The target was a DUF4352 domain-containing protein from Phoenicibacter congonensis, possibly a single domain of it, and the starting design was a 93-residue minibinder. All structures and effects on binding were computed, not measured.

Target sequence: MQDRDIKLGDVEFEDIPENLTNNIVYALTEGKKILETAVHGEGFAPFTAIVAGDQVLMEAYVADDADDAFNTAIEKVNSTEGAVSYAFCYDGFVETEAGERDVVICEGALPGEGTGYAIALPYKSSGNPEKGELEFNFDKELIFLGEAPNFFTE

Starting design: PRYEIENGNATLILEGIDEVDTDEEIKITADGTLIIKDEDDGSEKKIFYPDPTVTFKDGVWAYSQRVNREEDNDIALVMRLLELFVKQVLEQR

Backbone model:
């Protein structure tokens, strides 16, 4: 899941439209809740939150090959009538000056824009996953990772 | 996992799943209703998610549910249970 084409580019967090930020934060919050149930260290399946009308279409993707799950998410975003944004959420890692950090990552975009955006919620885990005792501690602040491919243009 | 069919509904029973940290009996019916039974006092909580789908295509299982993000609190649990169910099915094939 770490081989996503995410790069800093020229964009800043303030460039993200508010309605997209709201969907990304929603997806990160749901990803956090799902991850908290992964007491054996299994992570969680990648999922999309696709906004269409007054509702959100939540869809999770389970496959032996993560690329197949990812490609299916792209297809779903492009086949959802009336979609006005998506947030694609998954468990991953980011490289920092102090080493790798575990993160819940969300990529999101709007139709018609040249780029999407990636935002991460870092966390630490502790406890014995073999006993189902893993606990998660999430950072208070999100990390803006930069630009991501816009699924709508693919 | 077990399947029961009753009045045109198929119910999936997710008993004994160690990856879910719960002491509750949990069922998902074919119409998308999540039924959570507290094993200690027998009380039940029912959460209905209209228009659920579960699909399998090209090696990918997908669970889909429409939600109102300001009103629905349990979608994360439903998505997690589906993931565990699909993994158990894949392990037994």
């Amino acid at each position: 899941m770490q081989d996503r084409d995410i790069k800093l580019g020229d964009v800043e967090f303030e460039d993200i439209p508010e309605n997209l930020t709201n969907n990304i934060v929603y997806a990160l919050t749901e990803g956090k809740k799902i991850l908290e149930t992964a007491v054996h260290g299994e992570g969680f399946a990648p999922f999309t939150a696709i906004v269409a009308g007054d509702q959100v279409l939540m869809e999770a993707y389970v496959a032996d090959d993560a690329d197949d799950a990812f490609n299916t998410a792209i297809e779903k975003v492009n086949s959802t009538e009336g979609a006005v944004s998506y947030a694609f959420c998954y468990d991953g890692f980011v490289e920092t000056e102090a080493g790798e950090r575990d993160v819940v990552i969300c990529e999101g975009a709007l139709p018609g824009e040249g780029t999407g955006y990636a935002i991460a919620l870092p966390y630490k885990s502790s406890g014995n996953p073999e006993k189902g005792e893993l606990e998660f501690n999430f950072d208070k602040e999100l990390i803006f990772l930069g630009e991501a491919p816009n699924f709508f243009t693919e | 996992p077990r399947y029961e069919i009753e009045n045109g509904n198929a119910t999936l029973i997710l008993e004994g799943i160690d990856e879910v940290d719960t002491d509750e009996e949990i069922k998902i019916t074919a119409d998308g209703t999540l039924i959570i039974k507290d094993e200690d006092d027998g009380s039940e909580k029912k959460i209905f998610y209209p228009d659920p789908t579960v699909t399998f295509k090209d090696g990918v299982w997908a669970y889909s549910q429409r939600v109102n993000r300001e009103e629905d609190n349990d979608i994360a649990l439903v998505m997690r249970l589906l993931e565990l169910f699909v993994k158990q099915v894949l392990e037994q094939r």

The binder's sixth strand paired with a target strand, forming backbone hydrogen bonds from binder W61, Y63, Q65 and V67 to target V62, A60, M58 and V56, respectively. Just beyond it, binder R69 reached target N23, Y26 and V56. The binder's helix lay alongside, with I75 and M79 against a hydrophobic patch around target M58 and I34, and R80 in a salt bridge with target E42.

## Candidate 1: D58E

D58E lengthened an acidic binder loop residue that grazed target D68. Against the starting design, it likely tied on binding. No reliable pose emerged, so the contacts of E58 were unknown, and the parent was kept.

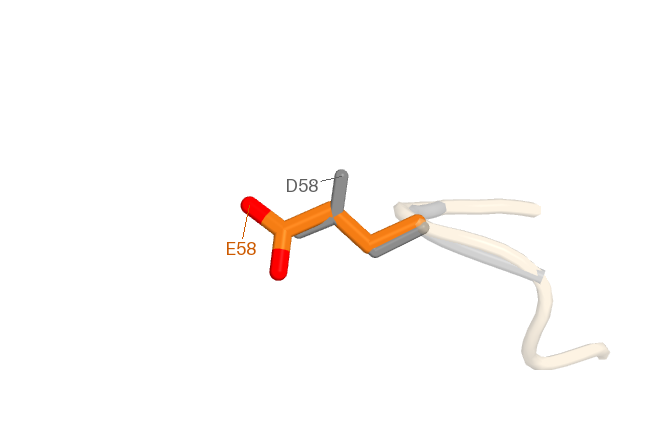
D58E, with no target residue near enough to draw; close-ups show old side chains in gray, new ones in orange and target residues in blue. The close-ups each come from a single predicted structure, whose polar contacts are dashed; some don't hold up in repeat predictions, and the text doesn't count them.

## Candidate 2: P50R/R80K

Binder P50, in the fifth strand, had no steady target contact. Helix residue R80 touched target I34 and A38, hydrogen-bonded to T37 and paired with E42. The P50R/R80K variant showed greatly improved predicted binding and became the parent.

R50 brushed target Q55, while K80 kept the E42 salt bridge and rested against T37. Binder A76 gained a backbone hydrogen bond to target E30. The slimmer lysine may have let the helix settle better, but this candidate could not separate the two changes.

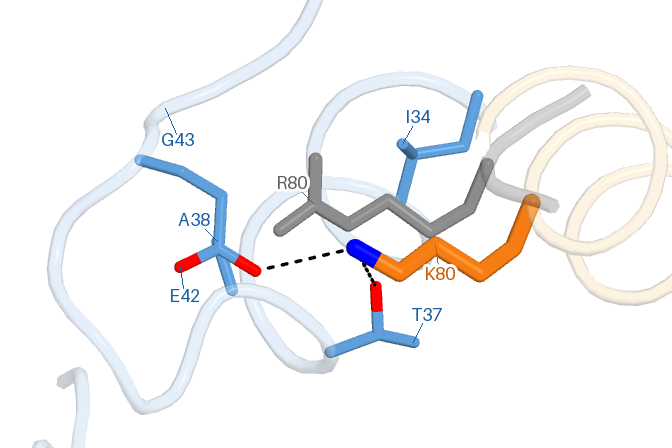
R80K beside target I34, T37, A38 and E42.

## Candidate 3: R69E/K80R

R69E reversed the charge of a binder loop residue lying against target Y26 and V56, and K80R restored arginine beside target T37 and E42. With both changes, the binder was predicted to be a much looser partner. No dependable pose was obtained, leaving the loss unexplained and unassigned to either change.

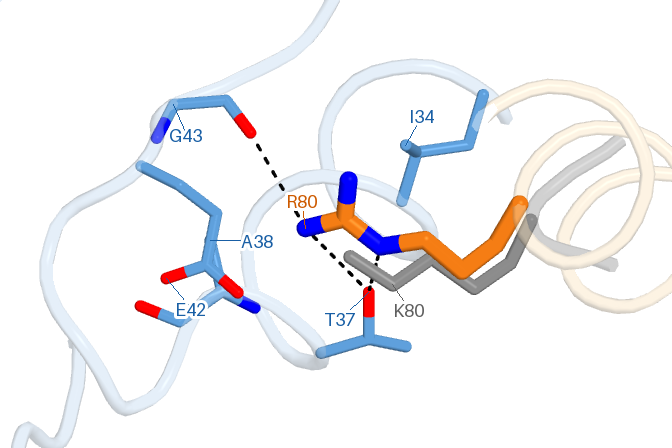
K80R, from R69E/K80R, near target I34, T37 and E42.

## Candidate 4: E39P/K80R

E39P altered a binder loop position with no steady target contact, while K80R again replaced the lysine paired with target E42. A large impairment of predicted binding followed. P39 stayed clear of the target, and R80 kept the salt bridge and hydrogen-bonded to target T37. These contacts did not explain the loss, although arginine at position 80 was shared with the previous candidate.

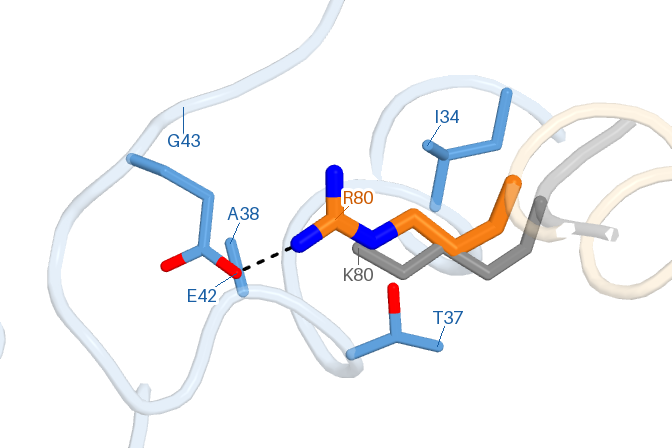
K80R, from E39P/K80R, beside target T37 and E42.

## Candidate 5: K80R

K80R alone replaced the binder lysine that contacted target T37 and E42. The change was computed to be strongly destabilizing for binding. R80 lay against target I34, A38 and E42 and hydrogen-bonded to T37 and the G43 backbone, without a salt bridge.

This reversal showed that the gain in candidate 2 required lysine. Since arginine had fared poorly with or without the salt bridge, its broad guanidinium group may simply have fitted this site less well.

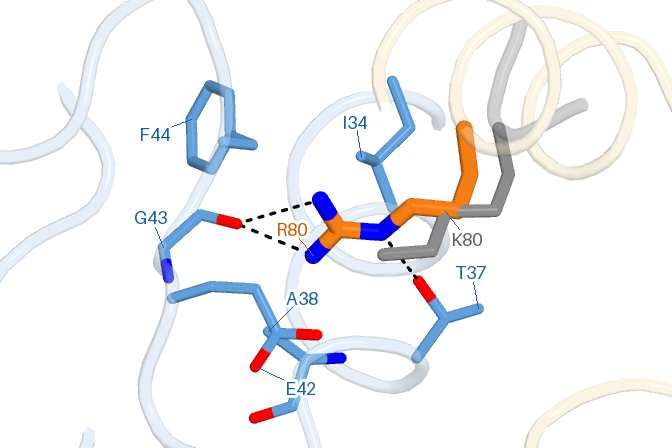
K80R among target I34, T37, A38, E42 and G43.

## Candidate 6: M79I/E83R

Both changes lay in the binder helix, where M79 contacted target I34, M58 and E59, and E83 skimmed I34, E42 and G43. Against the parent, M79I/E83R likely lost on binding by a wide margin.

I79 touched target I34 and A60 but no longer M58. R83 hydrogen-bonded to the target G43 backbone, and binder K80 lost its salt bridge. The shorter, branched isoleucine may have filled the patch poorly, or the added positive charge may have disturbed K80.

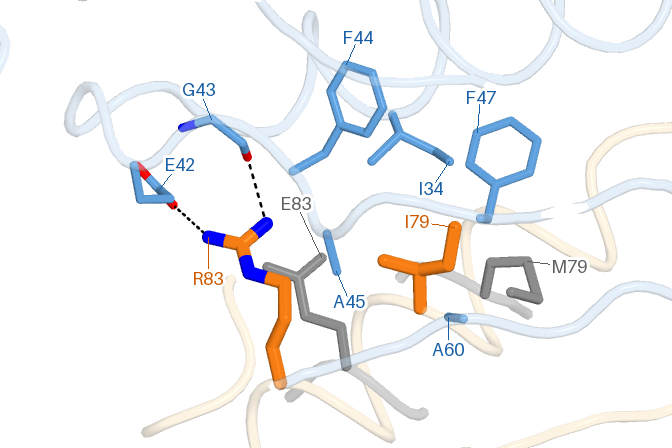
M79I/E83R near target I34, E42, G43 and A60.

## Candidate 7: R50E/E83Q

R50E reversed the charge of the binder strand residue near target Q55, and E83Q neutralized the helix residue near target I34, E42 and G43. The variant showed sharply reduced predicted binding and no trustworthy pose. A glutamate at position 50 might have been repelled by the acidic target, but neither change was isolated.

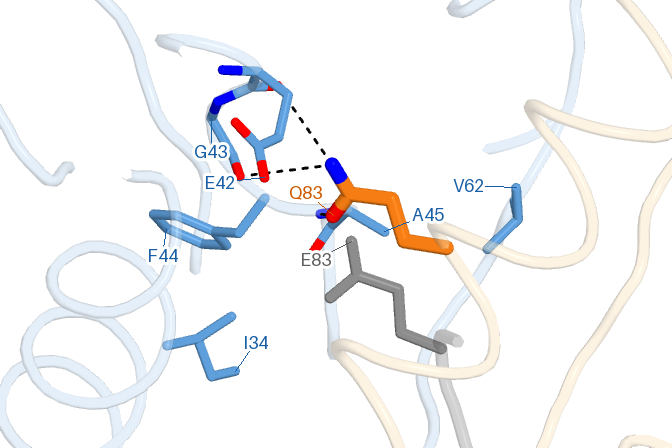
E83Q near target I34, E42, G43 and A45.

## Candidate 8: K80T/E83K

K80T/E83K shifted the lysine one turn along the binder helix, from its place against target T37 and E42 to a position that only skirted the target. The result was expected to be a far looser partner. T80 hydrogen-bonded to target T37 and K83 to the E42 backbone, but neither formed a salt bridge. Loss of that pairing, or of the glutamate at position 83, could have been responsible.

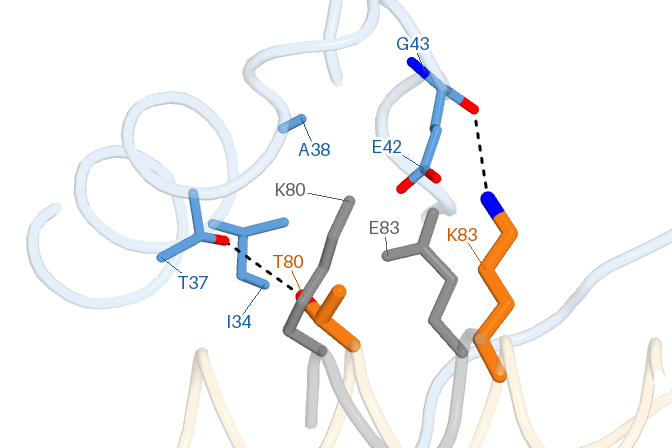
K80T/E83K beside target T37, E42 and G43.

## Candidate 9: P1M

P1M replaced the binder's N-terminal residue, which had no steady target contact. What followed was a large predicted enhancement of binding, and this candidate became the parent.

M1 made no steady contact either. Elsewhere, binder R66 gained contact with target L57, I75 with E30, and M79 with A60, while binder V67 lost target M58 and A76 lost its hydrogen bond to E30. The effect was presumably indirect, and the contacts did not reveal its cause.

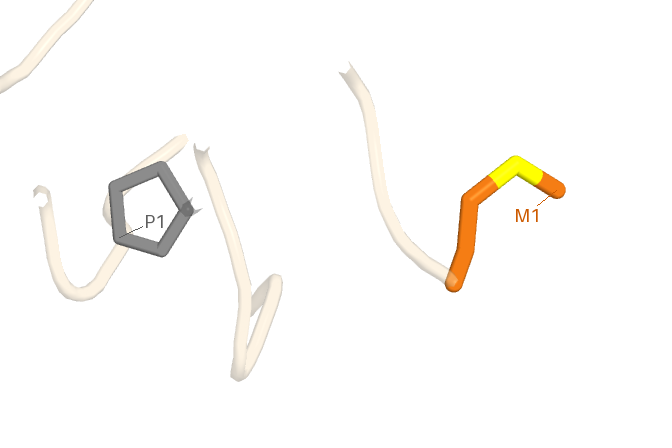
P1M, with the old binder superimposed on the new pose and no target residue near enough to draw.

## Candidate 10: N7R/I75Y

Binder N7, in the first strand, lightly touched target T37, and helix residue I75 sat against target E30 and M58. N7R/I75Y was predicted to destabilize binding markedly.

R7 formed a salt bridge with target E42 and a hydrogen bond to the T37 backbone. Y75 stayed against target M58 and hydrogen-bonded to the A60 backbone, but binder M79 lost M58. The bulky ring may have crowded the patch, or R7 may have competed with K80.

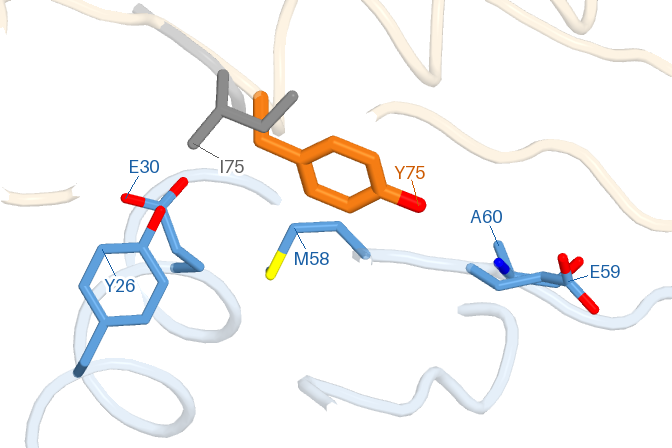
I75Y among target Y26, E30, M58 and A60.

## Candidate 11: R66Y

Binder R66, in the pairing strand, rested on target L57. Against the parent, R66Y likely tied on binding and was not retained. Y66 kept the L57 contact and added target Q55, suggesting that an aromatic ring could cover this surface about as well as arginine's aliphatic stem.

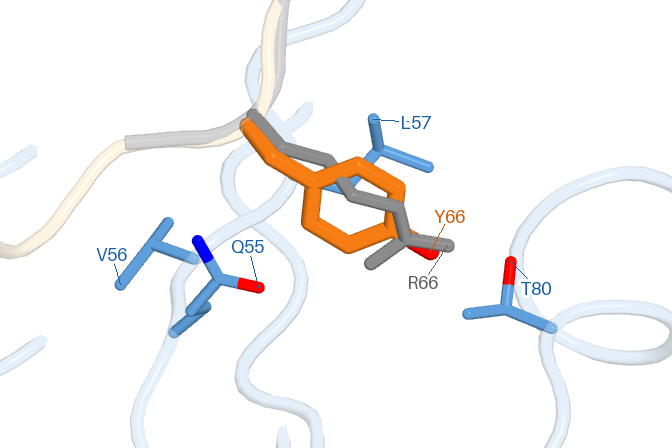
R66Y beside target Q55, V56 and L57.

## Candidate 12: W61R/R66Y

This candidate combined R66Y, over target L57, with a change at binder W61, whose backbone hydrogen-bonded to target V62. It showed much weaker predicted binding.

R61 kept the backbone bond and lay against target V62, and Y66 again touched Q55 and L57. However, binder Y63 lost its side-chain contact with target A60, and M79 lost M58. Because R66Y alone was neutral, W61R was the probable cause, perhaps because tryptophan helped hold the binder's strand and helix in position.

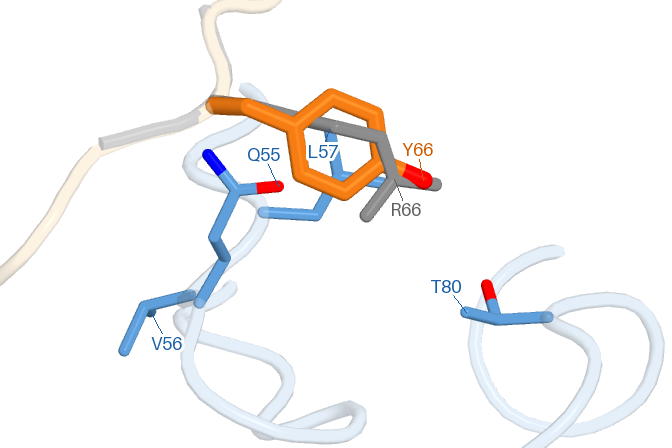
R66Y, from W61R/R66Y, beside target Q55 and L57.

## Candidate 13: R69T

R69T shortened the binder loop residue that hydrogen-bonded to target N23 and lay against Y26 and V56. The modelled binder was an essentially unchanged partner, and the parent stood. T69 kept the Y26 and V56 contacts, so both the hydrogen bond and the positive charge appeared dispensable.

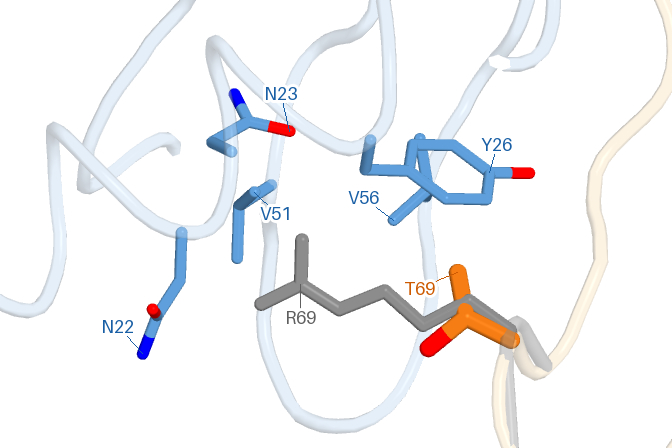
R69T near target N23, Y26 and V56.

## Candidate 14: E91I

E91I placed a hydrophobic residue near the end of the binder helix, where glutamate had no steady target contact. No net effect on binding was predicted, and the change was dropped. I91 only grazed target V62, probably burying too little surface to matter. Binder K87 also reached V62, while S64 lost its hydrogen bond to target E59.

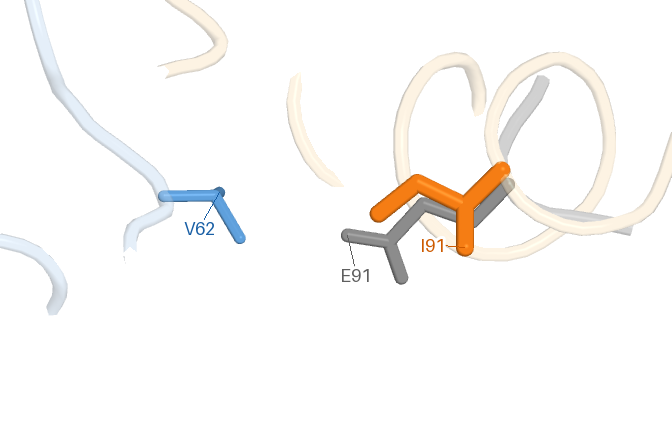
E91I near target V62.

## Candidate 15: N68Y/N73Q

Binder loop residues N68 and N73 lay in slight contact with target D54 and K33, respectively. N68Y/N73Q was computed to be about neutral for binding and was not retained. Y68 settled against target D54 and Q55, whereas Q73 had no steady contact. These peripheral positions may have mattered little, or their effects may have offset each other.

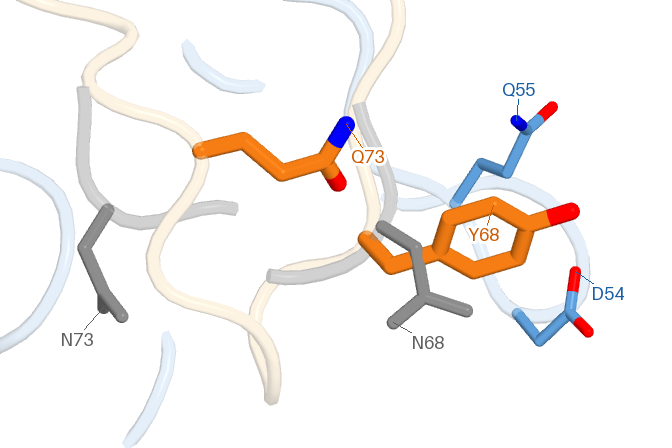
N68Y/N73Q with target D54 and Q55.

## Final design and target preferences

The best design was candidate 9, carrying P1M/P50R/R80K. Its predicted binding far exceeded that of the starting design, and its interface was modelled with confidence.

Final design: MRYEIENGNATLILEGIDEVDTDEEIKITADGTLIIKDEDDGSEKKIFYRDPTVTFKDGVWAYSQRVNREEDNDIALVMKLLELFVKQVLEQR

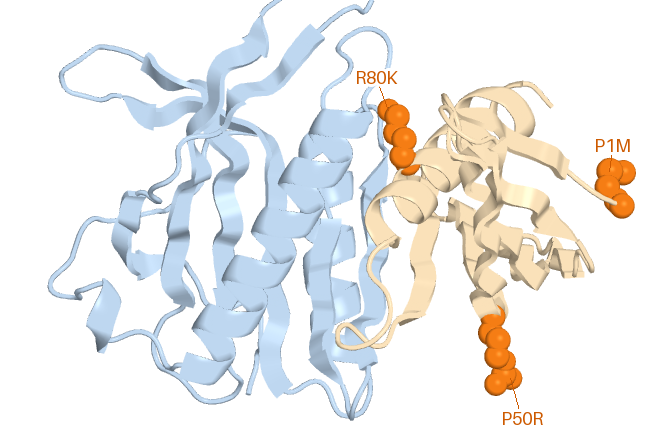
The final complex, with the target in pale blue, the binder in pale orange and side chains differing from the start as orange spheres.

The predictions favored a binder that paired its residues 61 to 67 with the target strand from V56 to V62 and covered target M58 with aliphatic helix residues, here I75 and M79. They preferred lysine at binder position 80, facing target E42, and tryptophan over arginine at 61. Methionine was favored over proline at position 1 for unclear reasons, while the value of R50 was never isolated. Position 66 accepted arginine or tyrosine over target L57, and position 69 accepted arginine or threonine against target Y26 and V56.

The clearest change to avoid was arginine at binder position 80. Replacing I75, M79 or E83 also accompanied large predicted losses, though always alongside another change. Extra contacts at the rim brought no predicted gain, and new polar bonds did not rescue candidates in which the helix packing or the K80 salt bridge was disturbed.